Reading a nanobody's interface on an ArsR-type helix-turn-helix domain, one change at a time

The target is an HTH arsR-type domain-containing protein from Bacteroidota, possibly just one domain of a longer chain. Proteins of this family are typically DNA-binding transcription regulators.

Target sequence: MKSINLNSEDLHTAASMLKVLGHPIRILIIELLDESSKMSVTEIFKALKIEQAIASHHLNTLKNKRILISERVGKNTYYSVSNL

The binder is a nanobody, a single antibody domain that reaches its target mainly through three loops, CDR1, CDR2 and CDR3.

Starting nanobody: QVQLVESGGGVVQPGRSLRLSCAASGSIGDLASMGWYRQAPGKQRELVASIIIAIEKENYADSVKGRFTISRDNSKNTMYLQMNSLKPEDTAVYYCYARFLVEDSAGNLGLATYWGQGTQVTVSS

Modelled complex:
């Protein structure tokens, strides 16, 4: 059995991640991107049957925390999980 | 409650085809996605193919692109995996799954995942 060795910086990083992932919709977005590695804002809000504004809000939060990255292709913005 | 029943597995020669079926019974909310994972002995389980229902988006592992096709018959609540040009590397237990959008008692959205029991696919000469 392997124990986790946490210093104060690791604890801060873990707490920040738990804060971000403590919202049900953000968890759903991550689970969707696990199944489909790259999705547009439109695909995400349709897949989860939520309002576009709600999806955009949570996607921006995940991007600002560097959990997701985005790429603009034409009129669409696509999201994927960043390399962590 | 949801139950998934797989069928169509078997032993085939390389280069041949198989069609897996996954019949779902019951529902606990909106069906969000369905798909297939596989696991070979001593290896980690891997996603093979999936479909996100509301947008009809199909996703495939690179190792099966162009050979496998996922499809669904809405009238029968059944999903299929057409597996063409089978290789010995495709030998595995194949599991279907279904994910439902559900609300908990507090009104929070979640995904509930249900799995079949698995069906063996063996590709050997």
């Amino acid at each position: 059995m392997k124990s986790i060795n946490l210093n104060s910086e690791d604890l801060h990083t873990a707490a920040s991640m738990l804060k971000v992932l403590g919202h049900p919709i953000r968890i759903l977005i991550i689970e969707l991107l696990d199944e489909s590695s790259k999705m547009s804002v439109t695909e995400i809000f349709k897949a989860l049957k939520i309002e576009q504004a709600i999806a955009s809000h949570h996607l921006n939060t995940l991007k600002n925390k560097r959990i997701l990255i985005s790429e603009r292709v034409g009129k669409n913005t696509y999201y994927s999980v960043s390399n962590l | 409650q949801v139950q998934l029943v797989e069928s169509g597995g078997g032993v085939v020669q390389p280069g041949r085809s198989l069609r897996l079926s996954c019949a779902a019974s019951g529902s606990i909310g909106d069906l969000a996605s369905m798909g297939w994972y596989r696991q070979a002995p001593g290896k980690q389980r891997e996603l093979v193919a999936s479909i996100i229902i509301a947008i009809e988006k199909e996703n495939y592992a690179d190792s099966v692109k162009g050979r496998f096709t996922i499809s669904r018959d809405n009238s029968k609540n059944t999903m299929y995996l057409q597996m063409n040009s089978l290789k010995p590397e495709d030998t595995a237990v194949y599991y279907c799954y279904a994910r439902f959008l559900v609300e908990d008692s507090a009104g929070n959205l979640g995904l509930a995942t249900y799995w079949g029991q698995g069906t063996q696919v063996t590709v050997s000469s």

Residues are numbered straight along each chain as shown, not by an antibody scheme. Everything here, structures and binding changes alike, is computed; nothing has been measured.

The site combines helix surface and loop. Target residues Pro24, Leu28 and Leu32 offer greasy surface beside the acidic Glu31 and Glu35. Nearby lie the loop residues Ser36 to Met39, then Glu43, Lys46, Ala47 and Leu48, with Lys49 and Ile50 just beyond. In the starting model, CDR2 covers the loop and the Glu43 side, while CDR3 lies along Leu28, Glu31 and Glu35. Each mutant below is compared with the baseline, meaning the best design so far.

1. The first mutant is p.Ser50Asn + p.Tyr97His. Binder Ser50, in CDR2, only grazes target Glu35, while Tyr97, in CDR3, hydrogen-bonds to that glutamate and rests against it. Predicted change in binding: a decrease, so the baseline stays. The model finds no trustworthy placement for the mutant, so there are no new contacts to read and no way to divide the blame.

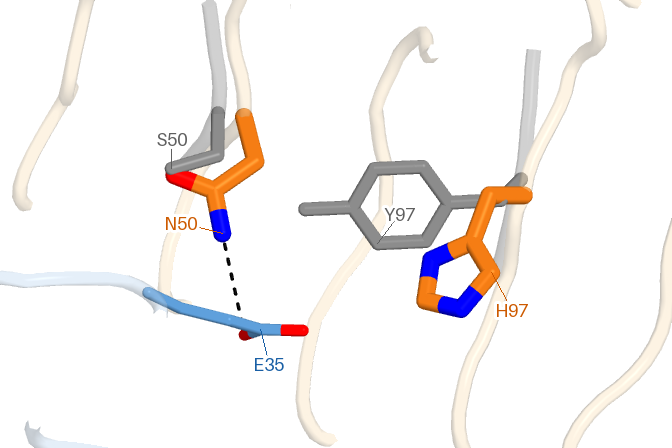
p.Ser50Asn + p.Tyr97His, with the old side chains in gray, the new ones in orange and target Glu35 in blue. Dashes in these pictures mark polar contacts in a single prediction; the discussion ignores those that don't recur across predictions.

2. Next comes p.Ala54Tyr + p.Gly110Trp, which puts a large aromatic ring in each of two loops. Ala54 (CDR2) lightly meets target Lys46, Ala47 and Lys49; Gly110 (CDR3) lightly meets Leu28. In silico, the mutant's affinity falls far below the baseline, which is kept. No reliable bound arrangement emerges. Both original residues are tiny, so the added bulk may simply not fit.

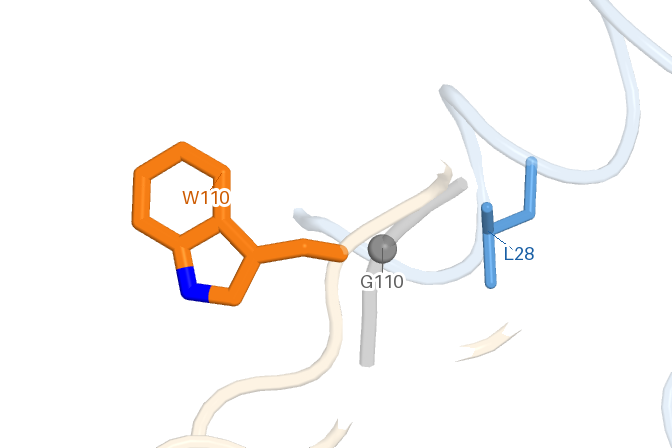
p.Gly110Trp laid onto the earlier design's pose, near target Leu28.

3. p.Lys57Arg + p.Leu101Phe keeps the character of both residues. Lys57 (CDR2) forms a salt bridge with target Glu43 and hydrogen bonds to Ser36 and the backbone of Lys38; Leu101 (CDR3) sits against Leu48 and Lys49. Scored against the target, the mutant shows no real predicted change in affinity, and the baseline stays. Arg57 keeps the salt bridge and the Lys38 bond but loses Ser36, while Phe101 covers the same two residues as before. Like has replaced like, which probably explains the tie.

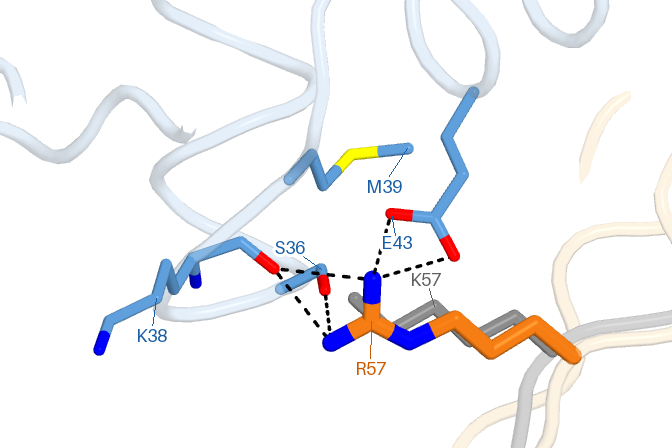
p.Lys57Arg near target Ser36, Lys38, Met39 and Glu43.

4. p.Arg99Pro + p.Gly110Pro places two prolines in CDR3. Arg99 packs against target Glu35 and forms a salt bridge with it; Gly110 just reaches Leu28. Predicted change in binding: a large decrease, with the baseline unchanged. The mutant has no dependable pose. Proline carries no charge to offer Glu35, a likely part of the problem, though the second proline may matter as much.

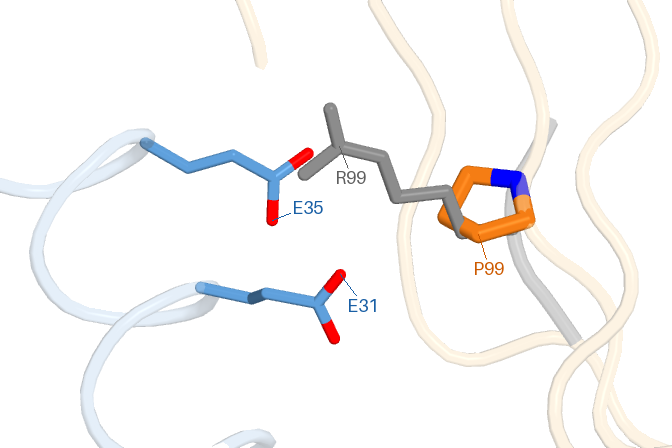
p.Arg99Pro laid onto the earlier design's pose, near target Glu31 and Glu35.

5. p.Asn59Phe + p.Tyr97Leu trades polar groups for greasy ones. Asn59 (CDR2) hydrogen-bonds to target Ser36 and lies against it; Tyr97 does the same with Glu35. In silico, affinity drops far below the baseline, which remains in place. Again the model offers no trustworthy arrangement. Neither new side chain can hydrogen-bond, which suits a serine and a glutamate poorly, but the two effects cannot be separated.

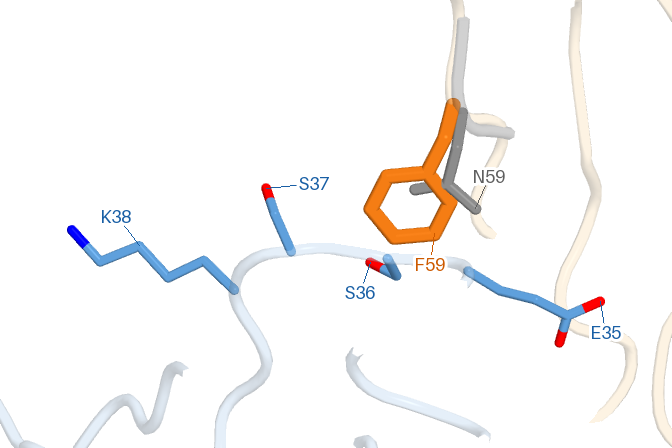
p.Asn59Phe laid onto the earlier design's pose, near target Glu35, Ser36, Ser37 and Lys38.

6. p.Ile52Val + p.Ile55Val trims two CDR2 side chains slightly. Ile52 covers target Met39 and Ala47; Ile55 covers Glu43 and Lys46. Scored against the target, the mutant shows a predicted gain in affinity, and both valines are carried forward. Val52 now meets Leu32 and Met39, while Val55 keeps its neighbors. Lys57 gains packing on Met39 and Glu43, and Asn59 switches its hydrogen bond from Ser36 to the backbone of Glu35. The smaller side chains may let CDR2 settle more closely.

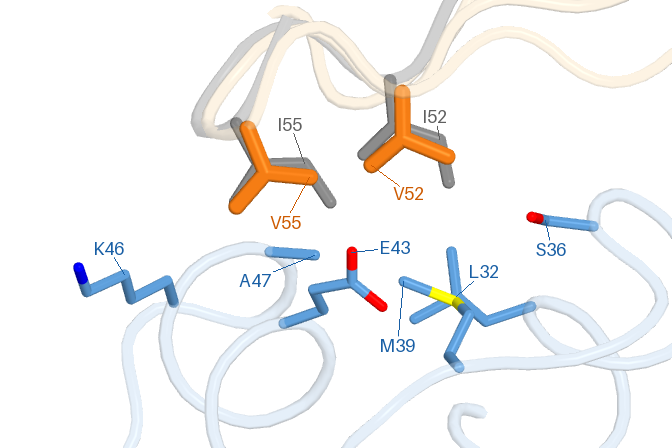
p.Ile52Val + p.Ile55Val near target Leu32, Ser36, Met39, Glu43, Lys46 and Ala47.

7. p.Ala106Tyr + p.Asn108Asp changes two CDR3 positions. Ala106 has no lasting contact with the target; Asn108 rests on Pro24. Predicted change in binding: essentially none, so the baseline stays. Tyr106 still finds no partner and Asp108 still rests on Pro24. Asn59 swings its hydrogen bond back to Ser36. With the direct contacts unaltered, a tie is unsurprising.

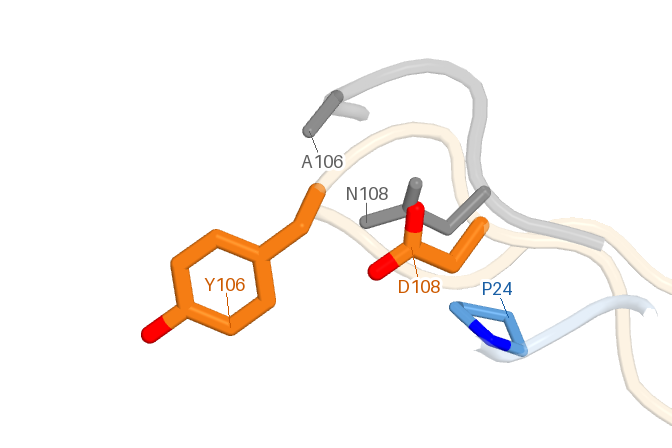
p.Ala106Tyr + p.Asn108Asp near target Pro24.

8. p.Tyr97Lys + p.Leu109Lys brings two positive charges into CDR3. Tyr97 still hydrogen-bonds to target Glu35 and packs on it, and Leu109 packs on Leu28. In silico, the mutant's affinity improves on the baseline, and both lysines are carried forward. Lys97 forms a salt bridge with Glu35, while Lys109 leaves Leu28 for Ile50. Binder Tyr37, in the framework, also gains a hydrogen bond to Glu35, and Arg99 packs there. Opposite charges meeting at Glu35 likely help; what Lys109 adds is less clear.

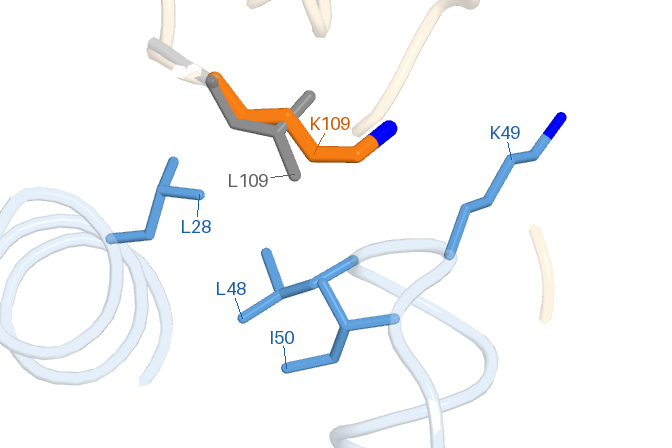
p.Leu109Lys near target Leu28, Leu48, Lys49 and Ile50.

9. p.Lys109Thr + p.Leu111Ile follows in the same loop. Lys109 lies against target Ile50, and Leu111 against Leu28 and Glu31. Scored against the target, the mutant shows a large predicted loss in affinity, and neither change is kept. Thr109 still touches Ile50, but Ile111 reaches only Leu28. Arg99 gains packing and a salt bridge at Glu31 while losing its packing on Glu35. These modest shifts do not account for so large a drop.

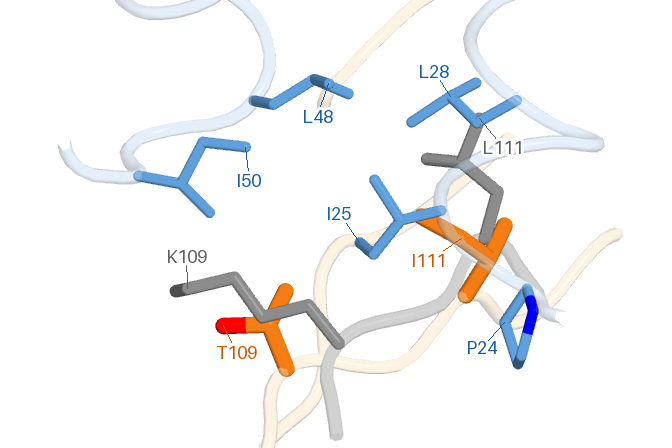
p.Lys109Thr + p.Leu111Ile, with the old binder laid onto the new pose, near target Pro24, Ile25, Leu28, Leu48 and Ile50.

10. p.Val55Lys is a single change in CDR2. Val55 packs on target Glu43 and Lys46. Predicted change in binding: a decrease, leaving the baseline as it was. Lys55 keeps Glu43 and gains hydrogen bonds to Ser36 and the backbone of Lys38, but loses Lys46. Elsewhere, Leu47 and Ser50 lose their packing on Glu35. A positive charge beside target Lys38 and Lys46 is probably unwelcome, whatever the new hydrogen bonds bring.

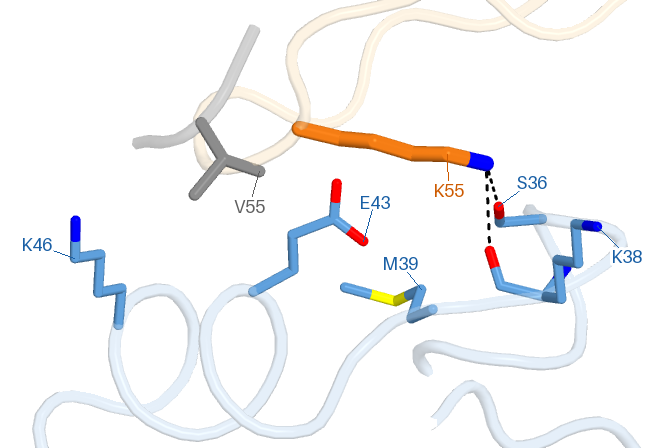
p.Val55Lys near target Ser36, Lys38, Met39, Glu43 and Lys46.

11. p.Gly110Val, also alone, returns to the CDR3 glycine that makes only slight contact with target Leu28. In silico, affinity rises above the baseline, and Val110 is carried forward. The new side chain touches Leu28 just as lightly, and Lys109 even loses its packing on Ile50. The contacts do not explain this gain.

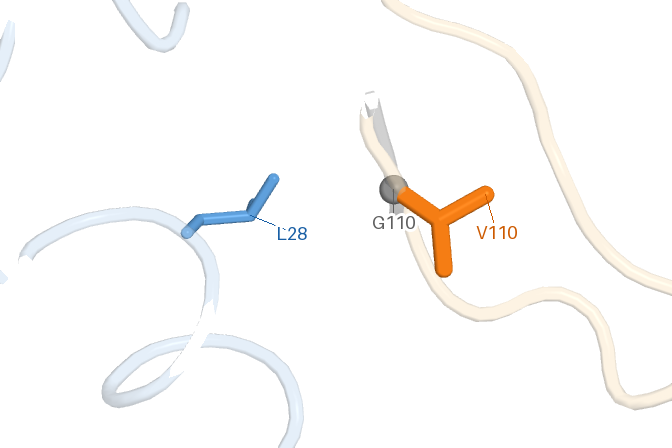
p.Gly110Val near target Leu28.

12. p.Glu103Ile + p.Leu111Phe alters two more CDR3 positions. Glu103 has no lasting contact with the target, while Leu111 covers Leu28 and Glu31. Scored against the target, the mutant shows a predicted gain in affinity, and both changes are carried forward. Ile103 still touches nothing steadily. Phe111 keeps both old neighbors and adds Leu48, and Lys109 now packs on Leu28. The larger aromatic ring plausibly covers more greasy surface, though Ile103 may share the credit.

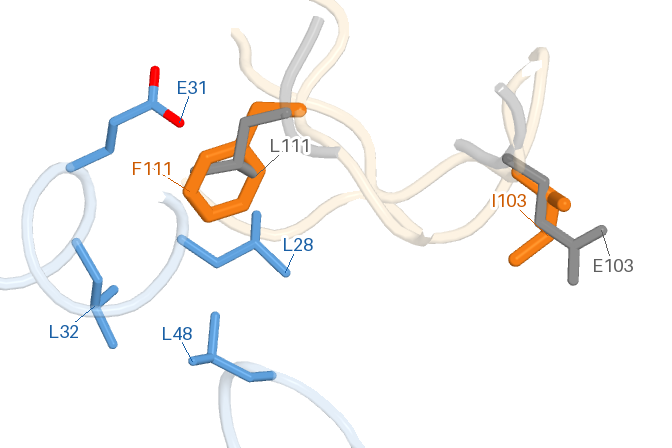
p.Glu103Ile + p.Leu111Phe near target Leu28, Glu31, Leu32 and Leu48.

13. p.Ser50Leu + p.Phe111Val touches both CDR2 and CDR3. Ser50 now hydrogen-bonds to the backbone of target Glu35 and packs on it; Phe111 spans Leu28, Glu31 and Leu48. Predicted change in binding: a large decrease, and the baseline holds. Leu50 packs on Glu35 and Ser36 without the hydrogen bond, and Val111 keeps only Leu28. One position loses polarity and the other loses size, either of which could hurt.

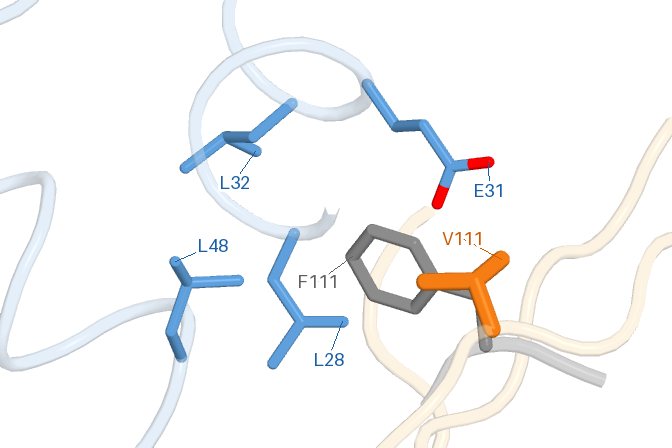
p.Phe111Val near target Leu28, Glu31, Leu32 and Leu48.

14. p.Ser50Ala + p.Asn59Phe removes two polar side chains from CDR2. Both Ser50 and Asn59 hydrogen-bond to the backbone of target Glu35; Ser50 also packs on Glu35, and Asn59 on Ser36 and Ser37. In silico, the mutant's affinity is lower than the baseline's, so neither change is kept. Ala50 still packs on Glu35, and Phe59 lies on Ser36 and Met39, but both hydrogen bonds are gone. Their loss probably outweighs the extra greasy contact.

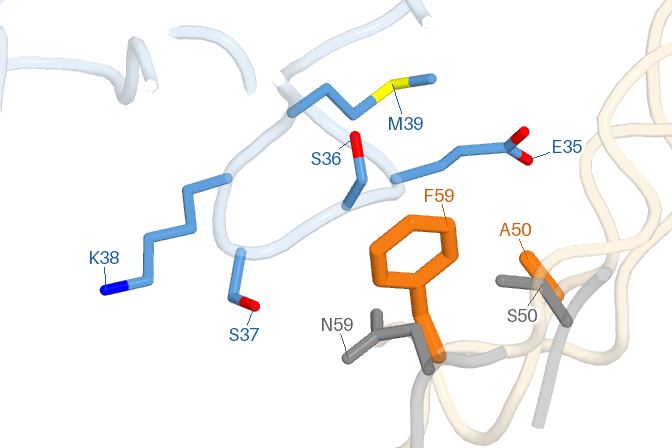
p.Ser50Ala + p.Asn59Phe near target Glu35, Ser36, Ser37, Lys38 and Met39.

15. p.Ser33Pro + p.Ser50Asn pairs CDR1 with CDR2. Ser33 hydrogen-bonds to target Glu35; Ser50 bonds to the backbone of the same residue and packs on it. Scored against the target, the mutant shows a large predicted loss in affinity, and the baseline stays. Asn50 keeps its hydrogen bond, but Pro33 packs on Leu32 instead of bonding to Glu35. Lys57 also loses its salt bridge with Glu43. Losing these polar and charged links likely costs more than Asn59's new bonds to Ser37 return.

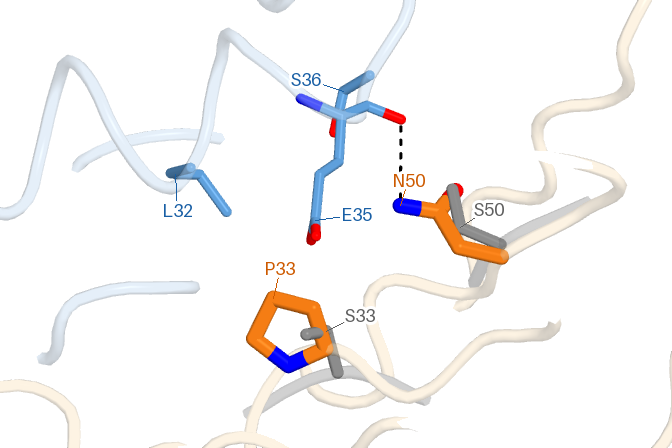
p.Ser33Pro + p.Ser50Asn near target Leu32, Glu35 and Ser36.

16. p.Ser33Gln + p.Asn59Ser keeps both positions polar. Ser33 hydrogen-bonds to target Glu35; Asn59 bonds to that residue's backbone and packs on Ser36 and Ser37. Predicted change in binding: roughly none, and the baseline is retained. Gln33 bonds to Ser36 instead, while Ser59 packs on Ser36 and hydrogen-bonds to Ser37 and its backbone. Polar partners have been exchanged rather than lost, which fits the tie.

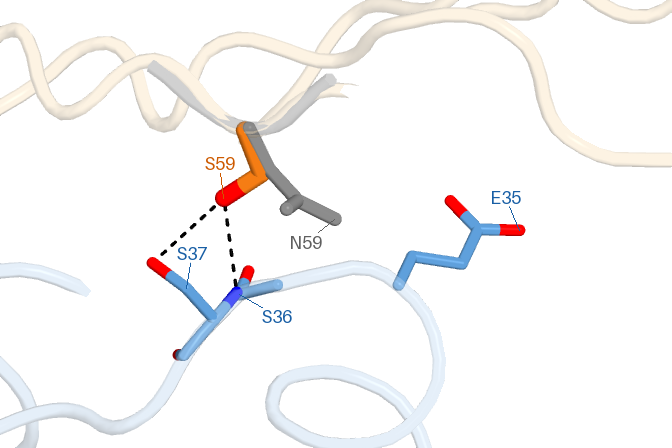
p.Asn59Ser near target Glu35, Ser36 and Ser37.

17. p.Leu101Val + p.Phe111Leu shrinks two greasy CDR3 side chains. Leu101 covers target Leu28 and Leu48; Phe111 covers those two and Glu31. In silico, affinity falls far below the baseline, which stays. Val101 has no lasting contact, and Leu111 loses Leu48. The smaller side chains probably leave greasy target surface uncovered, but the pair cannot show which change matters more.

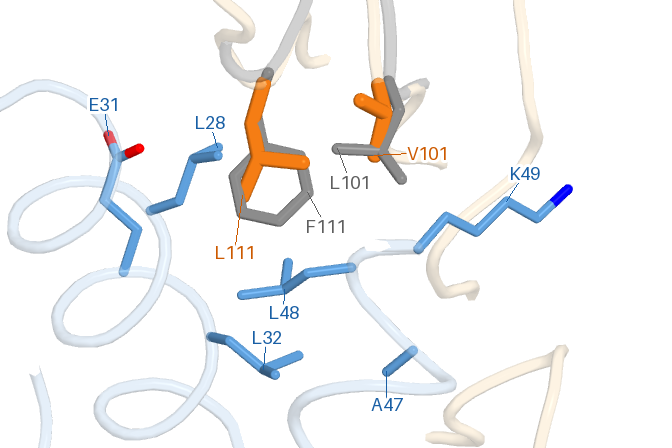
p.Leu101Val + p.Phe111Leu near target Leu28, Glu31, Leu32, Ala47, Leu48 and Lys49.

18. p.Phe111Tyr adds a hydroxyl group to the ring that lies over target Leu28, Glu31 and Leu48. Scored against the target, it shows no real predicted change in affinity, and Phe111 remains in the baseline. Tyr111 keeps Leu28 and Glu31 but gives up Leu48, and Asp30 in CDR1 loses its packing on Lys49. Keeping an aromatic ring of similar size probably preserves most of what matters.

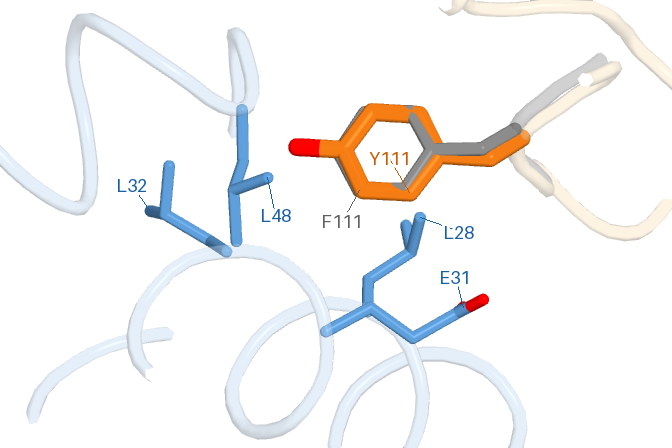
p.Phe111Tyr near target Leu28, Glu31, Leu32 and Leu48.

19. p.Arg99Met replaces a charged CDR3 side chain with a greasy one. Arg99 forms a salt bridge with target Glu35, packs on it, and hydrogen-bonds to the backbone of Glu31. Predicted change in binding: a large decrease, so Arg99 stays. Met99 packs on Leu28, Glu31 and Leu32, but the salt bridge and hydrogen bond vanish, and Ser33 loses its bond to Glu35 too. Greasy contact appears to be a poor substitute for positive charge here.

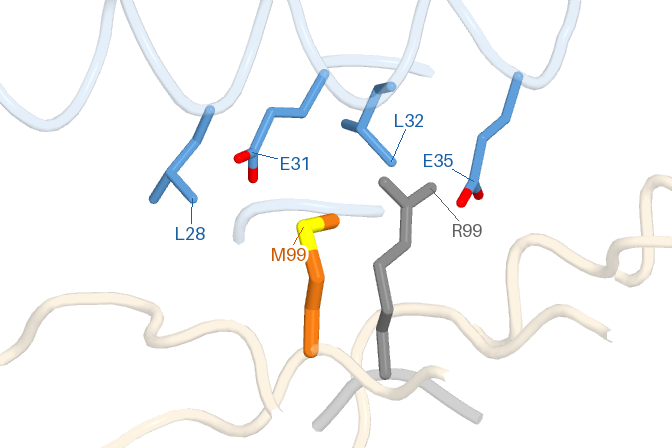
p.Arg99Met near target Leu28, Glu31, Leu32 and Glu35.

The best design is therefore the mutant from paragraph 12, which carries Val52, Val55, Lys97, Ile103, Lys109, Val110 and Phe111. Its predicted affinity is far better than the starting nanobody's.

Final nanobody: QVQLVESGGGVVQPGRSLRLSCAASGSIGDLASMGWYRQAPGKQRELVASIVIAVEKENYADSVKGRFTISRDNSKNTMYLQMNSLKPEDTAVYYCKARFLVIDSAGNKVFATYWGQGTQVTVSS

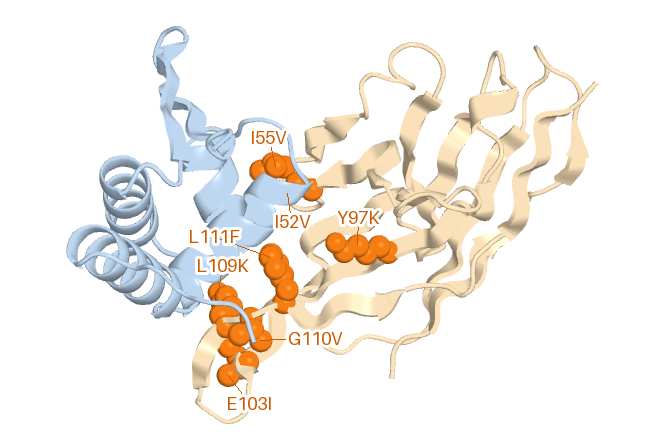
The whole final complex, with the target in pale blue, the binder in pale orange and the side chains that differ from the start as orange spheres.

What does this target want from a binder? Above all, the predictions favor an answer to its acidic residues. Arg99 is the clearest case: methionine alone brings a large predicted loss, and proline fails as part of a pair. Lys97 also faces Glu35 and arrives in an improving pair, whereas histidine and leucine there belong to losing ones. At position 57, lysine or arginine can meet Glu43.

Around Glu35 and the serine loop, small or polar side chains look best. Every replacement of Ser50 falls in a losing pair, though never alone, so its own importance is likely rather than proven. Position 59 seems to accept asparagine or serine but not phenylalanine. Position 33 tolerates glutamine, while proline appears in a losing pair.

Over Leu28 and Leu48, the predictions favor greasy side chains of good size: leucine or phenylalanine at 101, and an aromatic ring at 111. Smaller replacements at these positions come only in losing pairs. Valine suits position 55, where lysine alone is worse, probably because target lysines are close by. Valine at 52 came in with it, so their shares are unknown.

Some lessons stay open. Valine at 110 helps by itself for reasons the contacts do not show, while tryptophan and proline there sit in badly losing pairs. Lys109 came in with Lys97, and its replacement by threonine was tested only alongside another change. The changes to avoid are greasy swaps for the residues that answer Glu35, extra positive charge beside Lys38 and Lys46, and lost bulk over Leu28 and Leu48.